The target is an SCP2 sterol-binding domain-containing protein from a Thermoplasmatota archaeon.

Target sequence: MSDEADGREVLERVLEEFKEKMEEDESLRDKMEDFDRDIQVDFESGEQYNLSLDGGDVSDIKDGELEDPDITLTSDAVTLRKLLDGEIGAMEAYAKDKINLDASFTDMLKFKNLL

Starting minibinder: SPELDDELVRLRFDIVISPFSAQVLAKFQRQNLAEGVEAVYNPDGTTTLVVIVKRRHADEVTRHVRELAASDAAQ

A model of the two together, with the target as the first chain:
Amino acid sequence: MSDEADGREVLERVLEEFKEKMEEDESLRDKMEDFDRDIQVDFESGEQYNLSLDGGDVSDIKDGELEDPDITLTSDAVTLRKLLDGEIGAMEAYAKDKINLDASFTDMLKFKNLL
Amino acid sequence: SPELDDELVRLRFDIVISPFSAQVLAKFQRQNLAEGVEAVYNPDGTTTLVVIVKRRHADEVTRHVRELAASDAAQ
Repeated sequence: MSDEADGREVLERVLEEFKEKMEEDESLRDKMEDFDRDIQVDFESGEQYNLSLDGGDVSDIKDGELEDPDITLTSDAVTLRKLLDGEIGAMEAYAKDKINLDASFTDMLKFKNLL
Repeated sequence: SPELDDELVRLRFDIVISPFSAQVLAKFQRQNLAEGVEAVYNPDGTTTLVVIVKRRHADEVTRHVRELAASDAAQ
């Protein structure tokens, strides 16, 4: 369905922009050096994807659900696009329940500081 | 004792954090740890955060508040 494709396409753009920031920003690279996580992304459309971070390297996006992800992000595709375009901040989106993040508090603070 | 660990305690923090950070902290604690969370922005620029938690969660809540305050100060 088009909603499923839209979510994946937005997620691909988010990851491409993250990779670009990693290339440009030494401070970001240093912060990510020890950040190894399996990430679940659940779209409100029902689409589920997963990926991993390993020392700042991002895996390909995989279809489906992980048994025990370190981090689960729940969102719709429009909200992720708005985050990508800078129309809304990550902390605002979280506080207003436009996204949900199931993660340790320390990991959440790391995301806050990255964005 | 185990019975004391389930007692509700009222924690109060007067800290300097951004309004959005206060909202984020309140949501996280309410969803994961707390029975109740209130946050009030004071005229002097501090935020008063009141958290109602089971005693066994009090140390973790305190640690989260301190981590967030330190994080905001570093930004």

All structures and outcomes here are computational predictions, judged at the interface, rather than measurements.

## Step 1: p.Asp6Asn and p.Gln29Leu

Neither Asp6, in the binder's helix 1, nor Gln29, in helix 2, touches the target consistently. The pair is predicted to improve binding and becomes the baseline. The new residues make no lasting contact either, and binder Ser71 loses its hydrogen bond to target Lys112, so the contacts don't explain the gain.

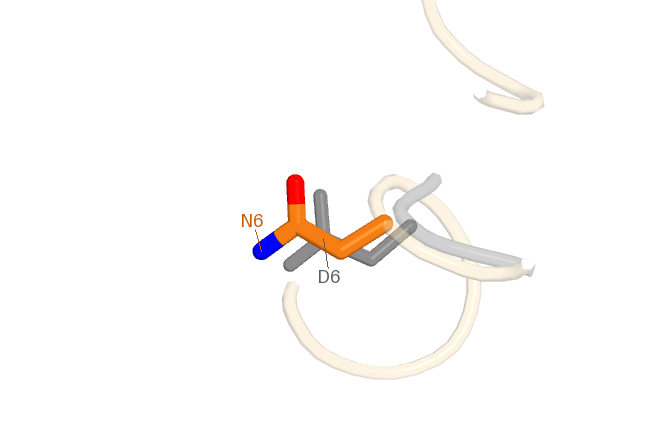
The p.Asp6Asn site, with the old side chain gray and the new one orange; target residues, blue in close-ups, are too distant to appear. Only one of the repeated predictions is pictured each time, with dashes for its possible hydrogen bonds; some don't hold up in repeat predictions, and the text doesn't count them.

## Step 2: p.Phe28Val and p.Ser71Asp

Binder Phe28, in helix 2, rests against target Ser104, Phe105 and Met108, while Ser71, in helix 3, hydrogen-bonds to target Asn113. The variant ranks far lower and is dropped. It has no reliable predicted placement on the target. Valine may be too small to replace the ring, though the new charge at 71 could also contribute.

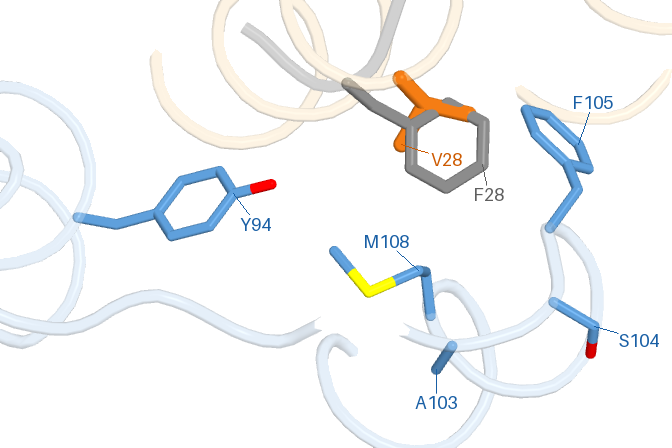
The p.Phe28Val site beside target Tyr94, Ser104, Phe105 and Met108.

## Step 3: p.Leu25Asn and p.Lys27Tyr

In binder helix 2, Leu25 touches target Phe105. Nearby Lys27 lies against target Tyr94, hydrogen-bonds to the backbone of Tyr94 and Ile99, and forms a salt bridge with Asp97. Replacing both brings a large predicted loss, so the baseline stays. The resulting complex is too uncertain to interpret, but tyrosine cannot supply lysine's charge, and asparagine is probably a poor partner for an aromatic ring.

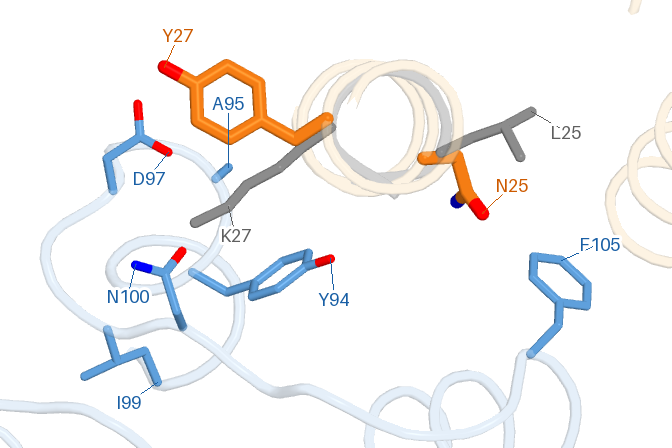
Mutations p.Leu25Asn and p.Lys27Tyr overlaid on the baseline pose, with target Tyr94, Asp97, Ile99 and Phe105.

## Step 4: p.Phe28Leu, p.His64Asn and p.Glu67Asp

Binder Phe28 shares target Phe105 with His64 and Glu67 of helix 3. This combination comes out far behind in the prediction and is discarded. No dependable binding arrangement emerges. Shrinking several side chains around one target ring may leave it poorly covered, though no single mutation can be blamed.

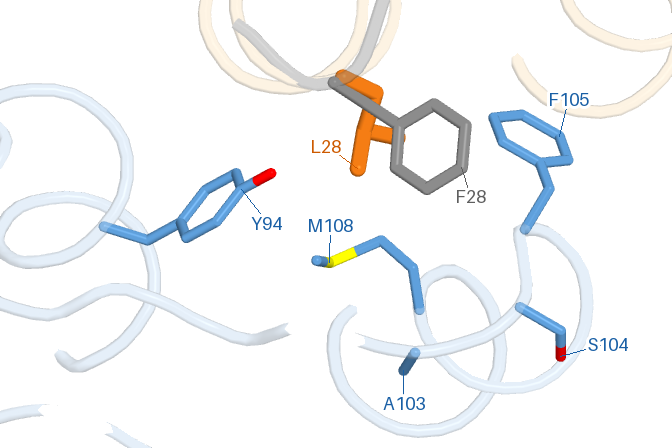
Mutation p.Phe28Leu overlaid on the baseline pose, near target Ser104, Phe105 and Met108.

## Step 5: p.Phe20Trp and p.Lys27Arg

Phe20, in binder helix 2, contacts target Met91, and binder Lys27 holds its polar network around target Asp97. These conservative-looking mutations are predicted to impair binding severely and are not kept. The binder's position becomes uncertain. Arginine retains the charge, but its broad tip may not fit where lysine's does; tryptophan could also be too bulky at 20.

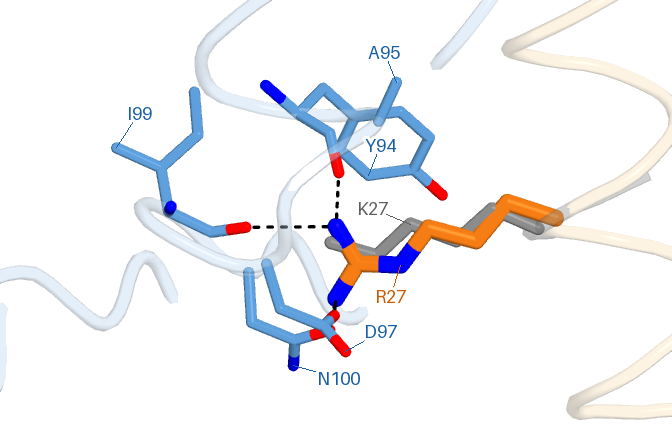
The p.Lys27Arg site with target Tyr94, Asp97, Ile99 and Asn100.

## Step 6: p.Ser71Thr

Binder Ser71, the hydrogen-bond partner of target Asn113, now changes alone. The design ranks lower, so serine stays. Threonine only grazes target Leu109 and Asn113, without the hydrogen bond, and binder Phe28 loses contact with target Ser104. The added methyl group may restrict where the hydroxyl can point from the helix.

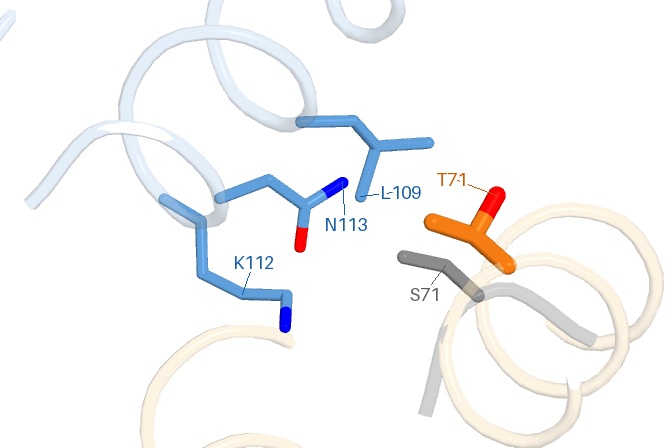
The p.Ser71Thr site with target Leu109, Lys112 and Asn113.

## Step 7: p.Leu25Met, p.Lys27Glu and p.Glu67Asp

Binder Leu25 and Glu67 both touch target Phe105, while binder Lys27 pairs with target Asp97. The result is a large predicted loss, leaving the baseline in place. There is no trustworthy complex to inspect. Charge reversal at 27 is a plausible cause, since glutamate would face an aspartate and backbone carbonyls, but its effect is not isolated.

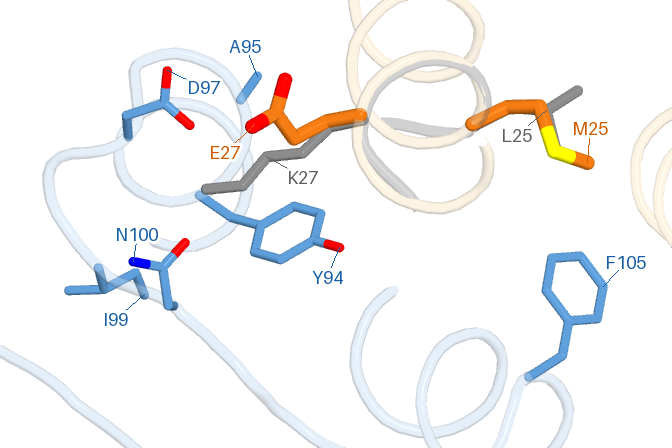
Mutations p.Leu25Met and p.Lys27Glu overlaid on the baseline pose, with target Tyr94, Asp97, Ile99 and Phe105.

## Step 8: p.Phe28Trp and p.Glu67Leu

Binder Phe28 covers target Ser104, Phe105 and Met108, and binder Glu67 also leans on Phe105. The pair comes out ahead in the prediction and is carried forward.

Trp28 keeps the old contacts and adds a hydrogen bond to the backbone of target Ala103, something phenylalanine's ring cannot do. Leu67 reaches target Leu109 as well as Phe105. Elsewhere, binder Leu68 regains contact with target Phe105, while binder Gln75, in a loop, loses its hydrogen bond to target Asn113. Both the indole's hydrogen bond and the fuller nonpolar cover may help.

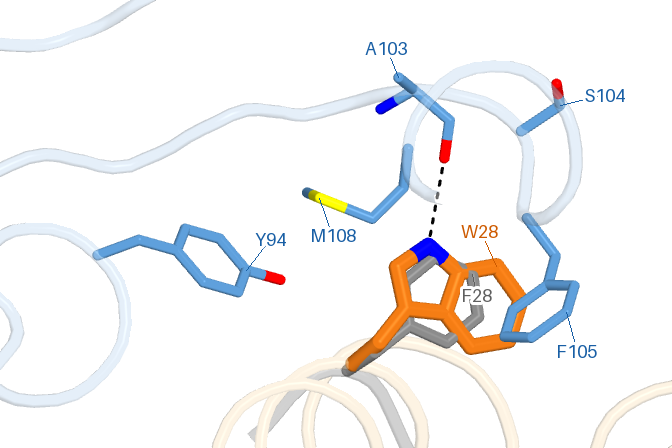
The p.Phe28Trp site with target Ala103, Ser104, Phe105 and Met108.

## Step 9: p.Leu68Met

Leu68, in binder helix 3, sits against target Phe105, Leu109 and Lys112. Methionine gives a predicted gain and joins the baseline. It touches the same residues, so its flexible, unbranched chain may simply fit them better. Binder Phe20 also picks up target Glu92, while binder Gln31 loses a hydrogen bond to target Asn100.

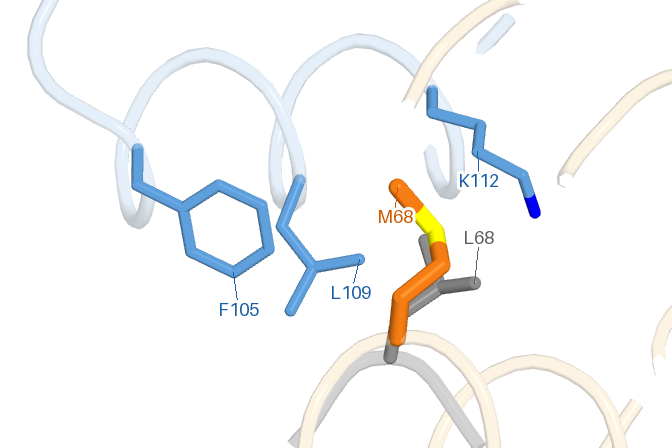
The p.Leu68Met site with target Phe105, Leu109 and Lys112.

## Step 10: p.Asp5Gly, p.Gln31Asn and p.His64Asn

On the binder, Asp5 in helix 1 has no persistent target contact, Gln31 in helix 2 hydrogen-bonds to the backbone of target Leu101, and His64 touches target Phe105. Predicted binding is essentially unchanged, and the baseline stays.

Gly5 makes no lasting contact, the shorter Asn31 only brushes target Tyr94 and Asn100, and Asn64 still meets target Phe105. Binder Val24 gains target Met91 as binder Ser21 loses a hydrogen bond to target Lys112, so small effects may cancel.

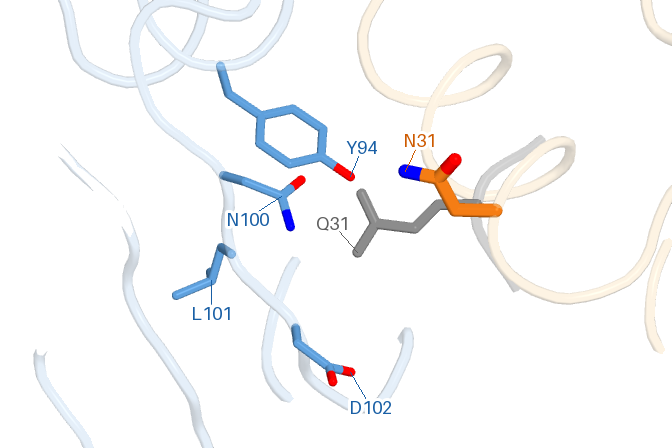
The p.Gln31Asn site with target Tyr94, Asn100, Leu101 and Asp102.

## Step 11: p.Val24Phe, p.Trp28Ile and p.Met68Leu

Val24, in binder helix 2, nestles against target Tyr94 and Met108. Binder Trp28 and Met68 both contact target Phe105, with Trp28 also bonding to Ala103. The variant ranks far lower and is set aside.

Phe24 additionally reaches target Lys112, but Ile28 loses target Ala103 and Ser104, and Leu68 only skims target Phe105 and Leu109. Binder Phe20 and Gln31 lose target Glu92 and Leu101, respectively. Undoing earlier changes at 28 and 68 probably hurts, and bulk at 24 may shift the helices.

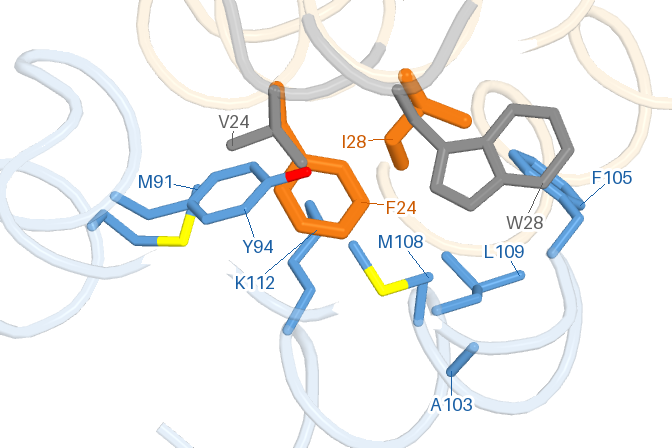
The p.Val24Phe and p.Trp28Ile sites with target Tyr94, Ala103, Phe105, Met108 and Lys112.

## Step 12: p.Gln23Arg, p.Gln31Val and p.Met68Gln

In binder helix 2, Gln23 lightly touches target Ala95 and Gln31 bonds to the backbone of target Leu101. Binder Met68 lies across target Phe105, Leu109 and Lys112. The mutations are predicted to impair binding greatly and are dropped. The binder cannot be placed with confidence. A polar amide at 68 may suit that largely greasy patch poorly, though the other mutations could share the blame.

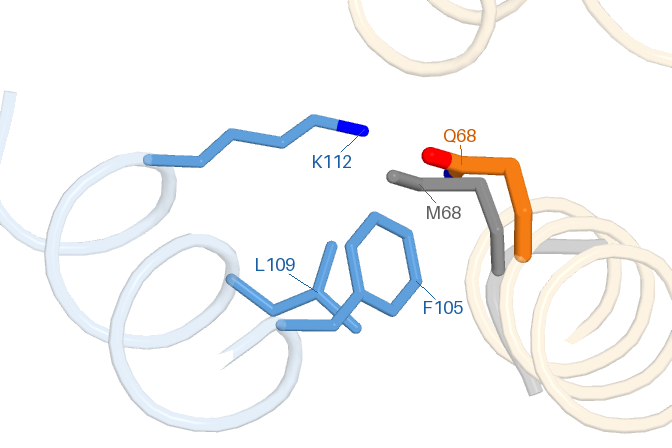
The p.Met68Gln site with target Phe105, Leu109 and Lys112.

## Step 13: p.Glu60Arg

Glu60, in binder helix 3, has no regular partner on the target. The charge reversal ranks about level with the baseline and is not adopted. Arginine finds no partner either, which likely explains the indifference. Binder Val24 gains target Met91, while binder Ser71 loses target Leu109.

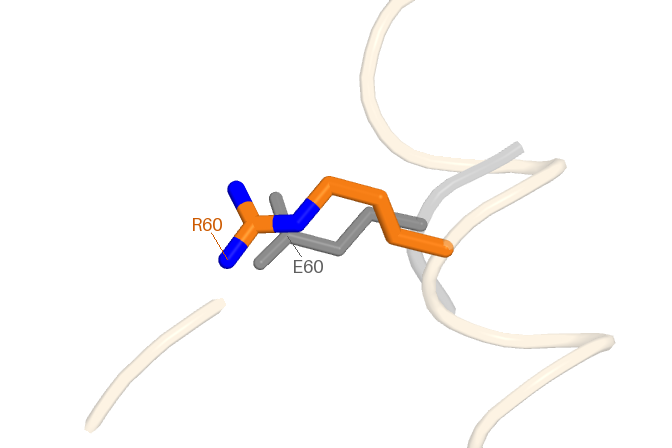
The p.Glu60Arg site, with no target residue near enough to draw.

## Step 14: p.Val24Leu, p.His64Gln and p.Leu67Phe

Binder Val24 contacts target Tyr94 and Met108. Binder His64 and Leu67 touch target Phe105, with Leu67 extending to Leu109. The variant comes out far behind in the prediction and is discarded.

Gln64 and Phe67 keep the same partners. Leu24 holds target Tyr94 but trades Met108 for Met91, Ala95 and Lys112, while binder Ser21 and Ser71 lose target Lys112 and Leu109, respectively. As in step 11, a larger residue at 24 may disturb the fit, although neither step tests it alone.

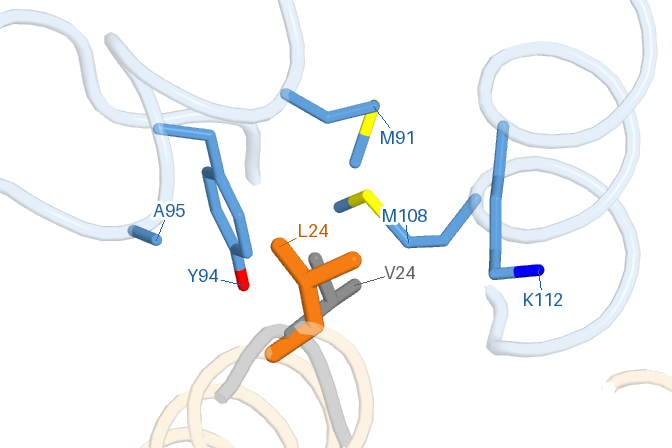
The p.Val24Leu site with target Met91, Tyr94, Ala95, Met108 and Lys112.

## Step 15: p.Leu67Asp and p.Ser71Asn

Binder Leu67 rests on target Phe105 and Leu109, and binder Ser71 touches target Leu109 and hydrogen-bonds to Asn113. The prediction shows little change, so the baseline holds. Asp67 makes only glancing contact with leucine's partners, while Asn71 preserves serine's interactions. Close packing at 67 seems dispensable, unless Asn71 compensates.

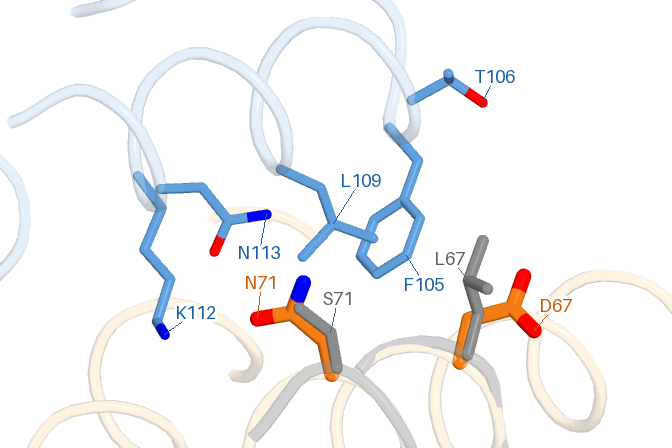
The p.Leu67Asp and p.Ser71Asn sites with target Phe105, Leu109, Lys112 and Asn113.

## Step 16: p.Ile15Ala, p.Phe20Leu and p.His64Asn

Ile15, in the binder's first strand, makes no sustained target contact. Binder Phe20 lies against target Met91 and Glu92, and binder His64 against target Phe105. This set ranks higher and becomes the baseline.

Ala15 stays out of the interface, Leu20 keeps only target Met91, and Asn64 keeps target Phe105. Binder Val24 gains target Met91, and binder Lys27 and Gln31 gain hydrogen bonds to target Asn100. In exchange, binder Ser21, Gln31 and Ser71 lose target Lys112, Leu101 and Leu109, respectively. A smaller residue at 20 may let helix 2 settle differently, but the credit belongs to the set.

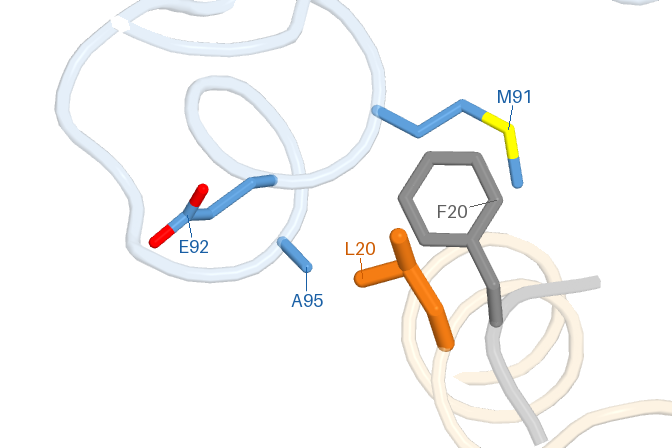
The p.Phe20Leu site with target Met91, Glu92 and Ala95.

## The resulting design and its interface

The step 16 design is the best overall, ranking far higher than the start with a confidently predicted interface. It carries p.Asp6Asn, p.Ile15Ala, p.Phe20Leu, p.Phe28Trp, p.Gln29Leu, p.His64Asn, p.Glu67Leu and p.Leu68Met.

Final sequence: SPELDNELVRLRFDAVISPLSAQVLAKWLRQNLAEGVEAVYNPDGTTTLVVIVKRRHADEVTRNVRLMAASDAAQ

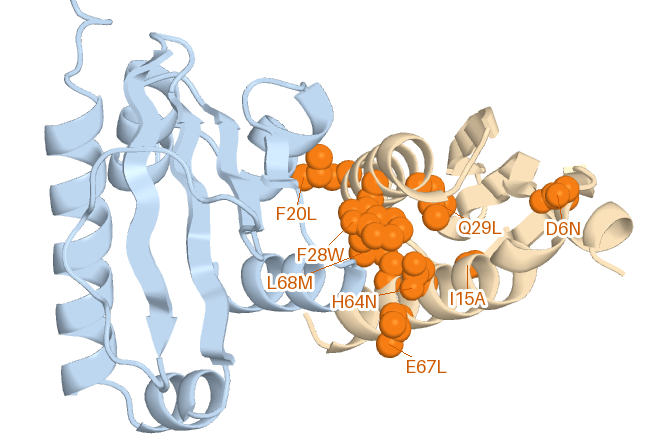
The whole final complex, with the target pale blue, the binder pale orange and side chains that differ from the start as orange spheres.

The predictions favor a binder whose helices 2 and 3 cover the target's nonpolar patch at Phe105, Met108 and Leu109. On the binder, that means Leu25, a large aromatic at 28 (preferably tryptophan, which also bonds to the target backbone) and a flexible nonpolar methionine at 68. Compact Val24 and moderately sized Leu20 cover the region around target Met91.

Around this core, the favored polar contacts are binder Lys27 with target Asp97, Asn100 and the nearby backbone, binder Gln31 with target Asn100, and binder Ser71, Asp72 and Gln75 with the target's Lys112 and Asn113 region. Binder positions 64 and 67 appear more tolerant, as does position 60 outside the interface.

The predictions disfavor threonine at binder position 71. With less certainty, because these mutations come in combinations, they also argue against replacing Lys27, enlarging Val24, putting tryptophan at 20, shrinking 28 to an aliphatic side chain or making 68 polar.